Side-chain edits to a minibinder against a probable inactive acireductone dioxygenase

A tyrosine in a loop near the N terminus, followed by a proline, a cysteine and a glycine, was the most distinctive residue of the site examined here. The target was a probable inactive acireductone dioxygenase from Chromadorea, and the binder was a helical protein of 91 residues. All structures were computed, as was every verdict on whether binding rose, fell or held steady; nothing was measured.

Target sequence: MVQIWQMEAYPCGDPRLPHHLFPPKMINPDELAKRTGTLYWKLDVSDQIGLSKRLTLLKKERSFKREDVFTLDAETTANFQDKIEELFEESCIAEDQARMIIDGCAYYDVEDKDGNWVRILCENGDLILIPAHTNFRFTTTPKNFVKMRRFFKDTENNTD

Starting binder sequence: MARRRLTPAEAALADVYVDRFREYLDREVGGRFEELKRLYTEAFRLYLKRRFLRARRAGRSVTEEELEAFLRDFREDFLRRVAREEAARRQ

Modelled complex:
């Protein structure tokens, strides 16, 4: 079961720590979707045919036309600390985005309509779709390693 | 690059509110919780920076009413964290 939780209102210190409420308030994918519009699926990466069919359908339904493979690894990424700090700055993009974790893990934080932040622990086989115009941010866990496929609707010029 | 930095006016205003926040923390807990005070002060400064930048992207300014609310909310959150830390030490 994917781990999703409401973040403390004013997290301090290392962003890669969990920063959950006390006691933790866990959220399921239905609540994540209701609060933030963010969608979640667990994909079976060992089923290559099923995975390919599922991703083809997703790309068609959401008009994703481009993808890449993104890796962040404290042992191999030049200027790792600067990069994770940059990626943790909140972003808001004019198109839907999807991310599938294929190795390691990471946190995606998304802001809901009330200004609360929800943290998703994304692990191998987790696929999320963050809707356009949603504030989000990204960091690793203390493991400092993630590899993911990223999906984009418009390769260059999607501005609203 | 320029979009990720505060203007001099915004920075000066942030400094005022960060100083007020730190003074409050020192009054409430004295010399105790020095690391927590440091972490909260840094978090408040970063929070103000993000609020200023978000407002600027929306074509508006952060109001004094908003700044006072941010300060109150951080003060309250700090006190809750202190209470939690003290309760945990008794268990």
């Amino acid at each position: 079961m994917v781990q999703i939780w409401q973040m403390e209102a004013y997290p301090c210190g290392d962003p890669r720590l969990p920063h959950h409420l006390f006691p933790p308030k866990m959220i399921n994918p239905d609540e994540l979707a209701k609060r933030t519009g963010t969608l979640y699926w667990k994909l079976d990466v060992s089923d290559q045919i099923g995975l390919s069919k599922r991703l083809t359908l997703l790309k068609k339904e959401r008009s994703f036309k481009r993808e890449d493979v993104f890796t962040l690894d404290a042992e191999t990424t030049a200027n790792f600390q600067d990069k994770i700090e940059e990626l943790f700055e909140e972003s808001c993009i004019a198109e839907d985005q999807a991310r599938m974790i294929i190795d390691g893990c990471a946190y995606y934080d998304v802001e809901d309509k009330d200004g609360n932040w929800v943290r998703i622990l994304c692990e191998n086989g987790d696929l999320i779709l963050i809707p356009a115009h949603t504030n989000f941010r990204f960091t690793t866990t203390p493991k400092n390693f993630v590899k993911m496929r990223r999906f984009f609707k418009d390769t260059e010029n999607n501005t609203d | 690059m320029a979009r990720r930095r505060l203007t001099p006016a915004e920075a000066a205003l942030a400094d005022v509110y960060v100083d007020r926040f730190r003074e409050y923390l020192d009054r409430e807990v004295g010399g105790r919780f020095e690391e927590l005070k440091r972490l909260y002060t840094e978090a408040f400064r970063l929070y103000l920076k993000r609020r200023f930048l978000r407002a600027r992207r929306a074509g508006r300014s952060v109001t004094e009413e908003e700044l006072e609310a941010f300060l109150r909310d951080f003060r309250e959150d700090f006190l809750r964290r202190v209470a939690r830390e003290e309760a945990a030490r008794r268990q």

Initially, the binder's second and third helices surrounded target Tyr10 and Cys12, while its arginines paired with target Glu89, Glu90 and Glu111. Each design was made from, and compared with, the best so far, called the parent. All edits were in the binder.

1. Binding to the target under Arg57→Trp was predicted to be impaired. In the second helix, Arg57 had formed a salt bridge with target Glu90, whereas the tryptophan found no lasting partner. Binder Phe70 gained contact with target Tyr10, but this apparently did not make up for losing a charge pair. The parent was retained.

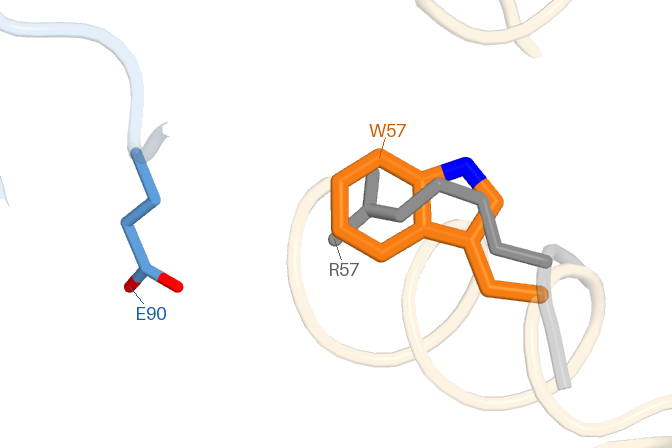
Arg57→Trp beside target Glu90, with the old side chain in gray, the new one in orange and target residues in blue. The close-ups each come from a single predicted structure, whose polar contacts are dashed; the text goes by what most predictions agree on, which may be fewer bonds.

2. Leu39→Val gave a much worse binder in the prediction. This second-helix leucine had rested against target Cys12, and the valine met Gly13 instead. That small shift hardly explained so large a loss. Valine is shorter and branches next to the backbone, so it may have suited the helix or the local fit poorly. The edit was discarded.

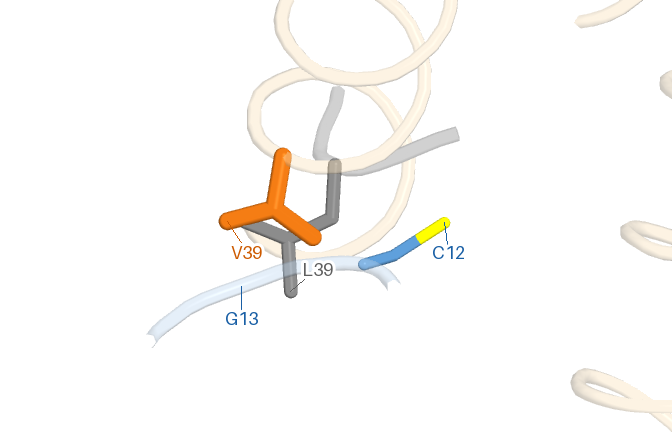
Leu39→Val with target Cys12 and Gly13.

3. Judged against the parent, the design combining Ala43→Phe and Arg84→Trp had a looser modelled hold on the target. In the second helix, Phe43 extended the alanine's contact with target Cys12 to Gly13; in the third, Trp84 lay against target Phe22 as the arginine had. The binder shifted, gaining contacts with target Tyr10 and Cys12 but losing that of its Asp77 with Tyr10. Added bulk may have displaced it, although neither edit could be blamed individually. Neither was kept.

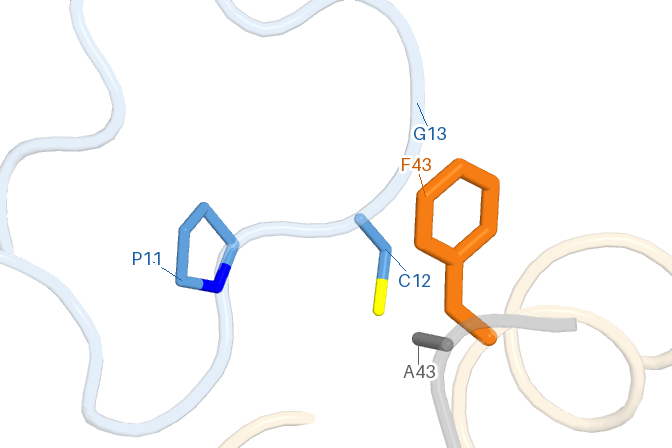
Ala43→Phe with target Pro11, Cys12 and Gly13.

4. Under Val29→Leu, predicted binding improved. Neither residue at this first-helix position made steady contact with the target, although binder Phe70 came to rest on target Tyr10. The contacts did not explain the gain; leucine's greater preference for helices may have helped indirectly. This design became the parent.

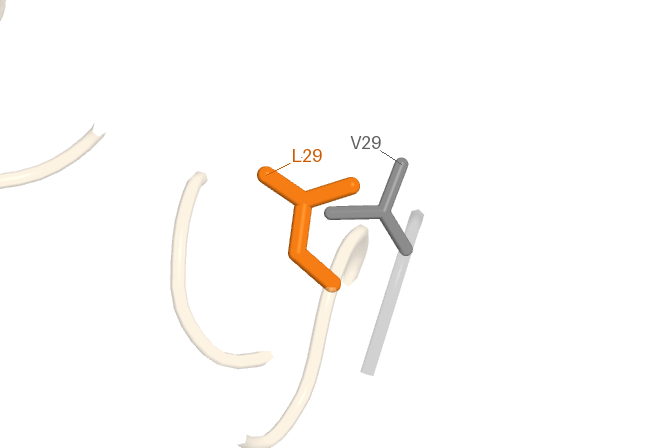
Val29→Leu, with no target residue near enough to be drawn.

5. Arg50→Phe yielded a better binder by computation. The second-helix arginine had touched target Glu90 but also lay near the like charge of target Arg137. Phenylalanine lay against Glu89 and Glu90 without that repulsion, a plausible source of the gain. As the binder shifted, its Arg4 hydrogen-bonded to the Glu90 backbone and its Leu39 met Cys12 and Gly13, while its Tyr47 left Pro11 and its Phe70 left Tyr10. The edit was carried forward.

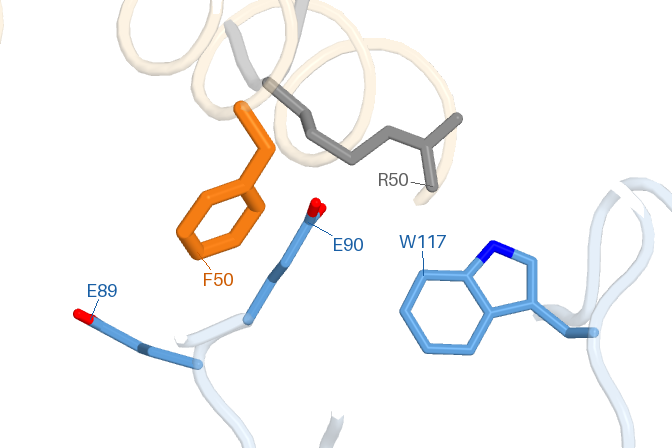
Arg50→Phe with target Glu89, Glu90 and Trp117.

6. The Tyr47→Phe variant's predicted hold was neither firmer nor looser than the parent's. Without its hydroxyl, this second-helix ring kept contact with target Tyr10 and added Pro11 and Phe88. Elsewhere, binder Leu46 and Phe70 gained contacts, but Arg3 lost its salt bridge to target Glu89 and Leu39 left the cysteine loop. These changes may have cancelled out, and the parent stood.

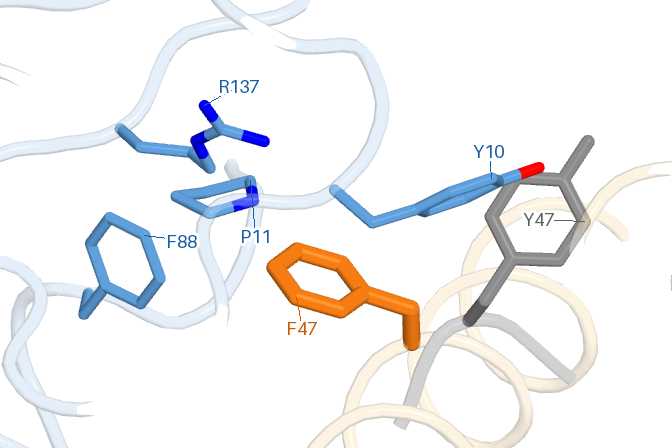
Tyr47→Phe with target Tyr10, Pro11, Phe88 and Arg137.

7. With Asp26→Asn, binding was expected to be preserved. This first-helix position had no steady target partner, charged or neutral. Binder Arg57 lost a contact with the target's terminal Asp160, seemingly at little cost. The edit was not adopted.

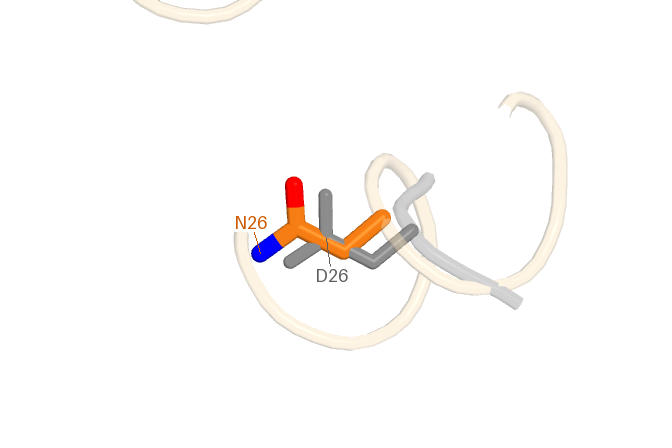
Asp26→Asn, with no target residue within drawing range.

8. Leu25→Ala, Leu39→Glu, Ala43→Gly and Tyr47→Phe together made a better predicted binder. Position 25, in the first helix, remained off the interface. Glu39 kept the leucine's contact with target Gly13 but not Cys12, and Gly43 only grazed Cys12, where alanine had rested. Phe47 added target Pro11 to its contact with Tyr10. Binder Asp73 gained a hydrogen bond to Tyr10, Phe70 returned to that ring, and Leu46 met target Phe88. The loop may have seated more snugly, but no single edit could be credited, and Phe47 alone had been neutral. All four passed into the new parent.

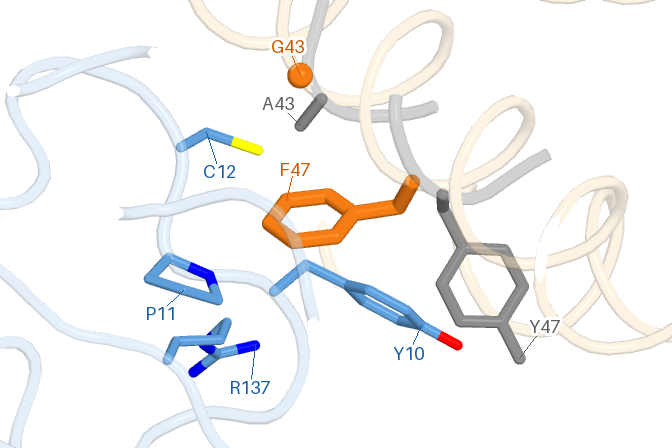
Tyr47→Phe and Ala43→Gly with target Tyr10, Pro11, Cys12 and Arg137.

9. Relative to this parent, the Asp19→Gly variant's computed grip was essentially unchanged. Neither residue engaged the target from its place in the first helix. Binder Met1 lost contact with target Thr159, and Arg3 its salt bridge with target Asp82, suggesting that these contacts were dispensable. Asp19 was retained.

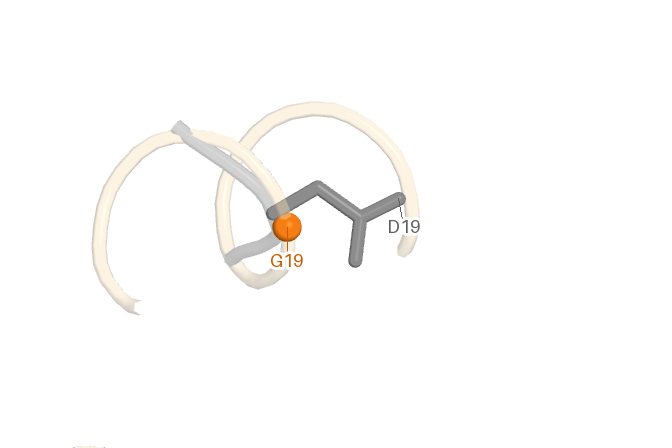
Asp19→Gly, with no target residue close enough to show.

10. Under Arg3→Lys, Tyr40→Val, Asp73→Lys and Arg84→Met, predicted binding was severely impaired. In the N-terminal loop, Arg3 had formed salt bridges with target Asp82 and Glu85 and touched Glu86 and Glu89; the lysine held none of them. In the third helix, Lys73 met target Ala9, abandoning the aspartate's hydrogen bond and packing with Tyr10. Val40 and Met84 kept their predecessors' contacts with target Cys12 and Phe22, respectively, and the binder shifted. The lost polar anchors were plausible causes, but their effects could not be separated. The design was set aside.

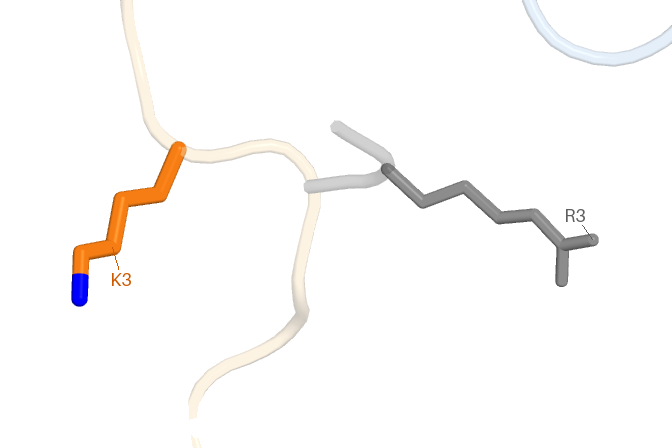
Arg3→Lys, with the old binder laid onto the new pose and no target residue near enough to be drawn.

11. Tyr40→Trp with Asp77→His produced a better binder in the model. In the second helix, Tyr40 had touched only target Cys12, whereas the larger indole also reached Tyr10. In the third, His77 kept the aspartate's contact with Tyr10 and added Ala9. The two rings probably enclosed the loop more fully, although their separate contributions were unknown. Both were carried forward.

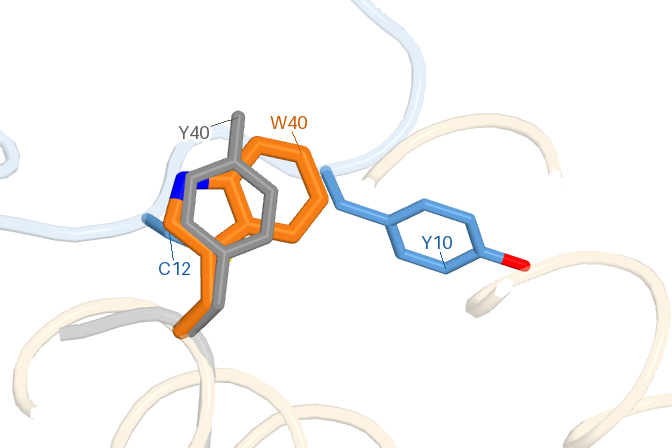
Tyr40→Trp with target Tyr10 and Cys12.

12. Against the new parent, the Glu39→Gln variant was predicted to hold the target about equally well. Both side chains lay on target Gly13, so the charge appeared unimportant. Like leucine, both are longer than valine and unbranched next to the backbone, which suggested that shape mattered more here. Glu39 stayed.

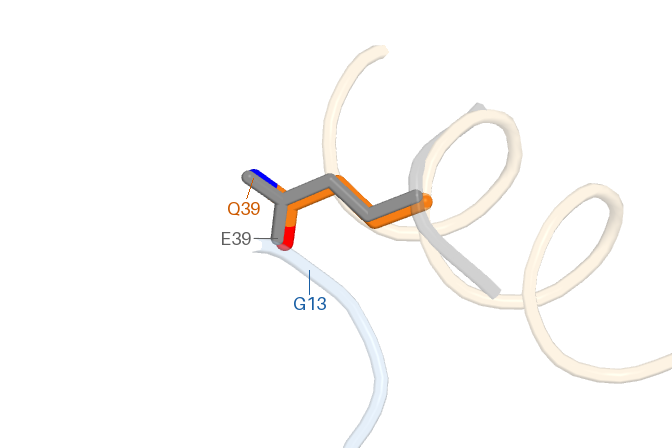
Glu39→Gln beside target Gly13.

13. Binding under Arg4→Lys, Arg51→Phe, Arg57→Met and Phe74→Met was computed to weaken. In the N-terminal loop, Lys4 only brushed target Glu89, with which Arg4 had made a backbone hydrogen bond. In the second helix, Phe51 lost the arginine's marginal contact with target Tyr10, and Met57 gave up both packing on Cys92 and a hydrogen bond to Asn135. In the third, Met74 retained Tyr10 but lost Cys12. Binder Phe47 and Phe50 also left target Phe88. The result agreed with the earlier cost of replacing Arg57, without isolating it. None of these edits was kept.

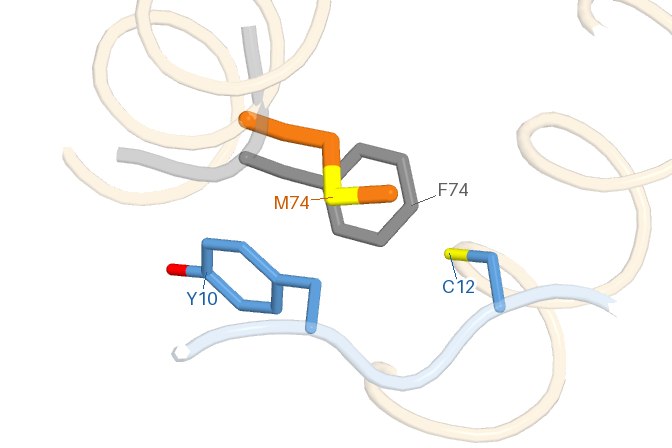
Phe74→Met with target Tyr10 and Cys12.

14. Phe50→Gln brought no appreciable change in predicted binding. Phenylalanine had touched target Phe88, Glu89 and Glu90, while glutamine kept only Glu90, and binder Ala2 and Arg3 lost contacts with the target's acidic helix. Since a neutral amide served about as well as the ring, the earlier gain here probably came from removing the positive charge near target Arg137. Phe50 remained.

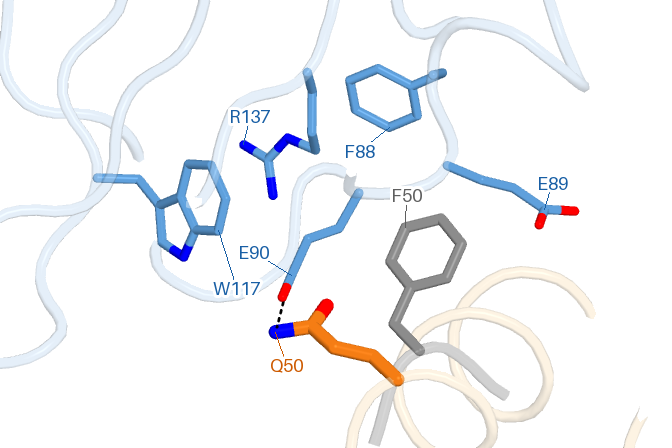
Phe50→Gln with target Phe88, Glu89, Glu90, Trp117 and Arg137.

15. Compared with the parent, the Asp73→Ile variant had a far looser predicted hold. Isoleucine still lay against target Tyr10 but could not reproduce the aspartate's hydrogen bond. Binder Phe47 and Phe50 lost target Phe88, and Ala2 lost its backbone hydrogen bond to Glu86. Together with the design containing Lys73, this suggested that the tyrosine needed a hydrogen-bond acceptor here, for which hydrophobic contact was no substitute. The edit was rejected.

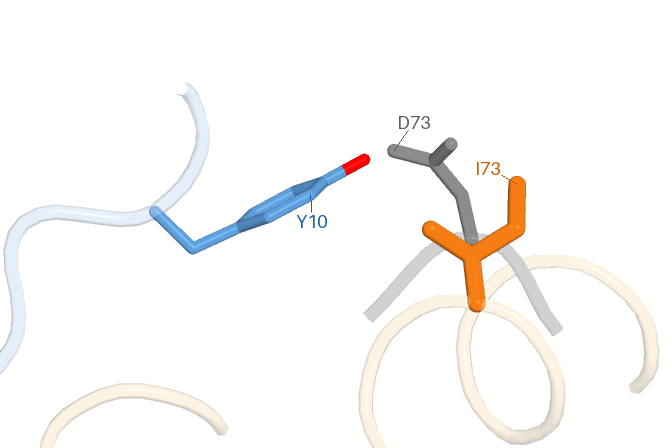
Asp73→Ile beside target Tyr10.

The best design overall was the eleventh, carrying Leu25→Ala, Val29→Leu, Leu39→Glu, Tyr40→Trp, Ala43→Gly, Tyr47→Phe, Arg50→Phe and Asp77→His. It was predicted to bind far better than the starting design, and its interface was modelled with confidence.

Final binder sequence: MARRRLTPAEAALADVYVDRFREYADRELGGRFEELKREWTEGFRLFLKFRFLRARRAGRSVTEEELEAFLRDFREHFLRRVAREEAARRQ

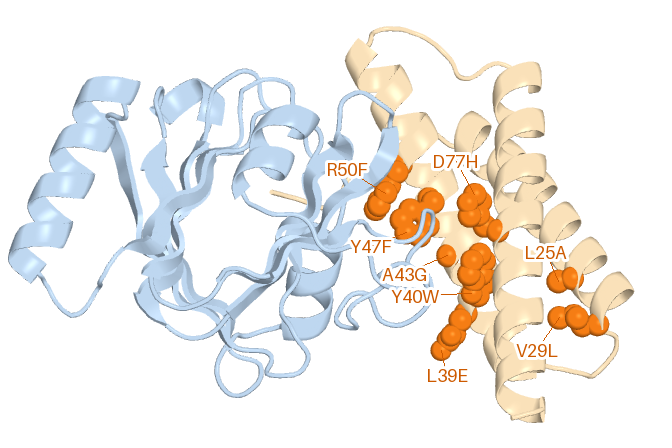
The final complex, with the target in pale blue, the binder in pale orange and side chains that differ from the start as orange spheres.

Taken together, the predictions favored enclosing target Tyr10 and its loop with aromatic side chains at binder positions 40, 47, 70, 74 and 77, with Asp73 supplying a hydrogen bond. Beside target Cys12 and Gly13, they favored a longer side chain without β-branching at position 39 and, on the evidence of combined edits only, a small residue at 43. Along the target's acidic stretch and neighboring residues, the best design kept arginines at 3, 4, 54 and 57 and lysine at 49, while Leu46 covered target Phe88 and Arg84 lay against target Phe22. Position 50, near target Arg137, fared best uncharged, whether aromatic or polar. Away from the interface, leucine was preferred to valine at 29. The choices the predictions most clearly disfavored were valine at 39, arginine at 50, tryptophan in place of Arg57, and giving up the aspartate at 73.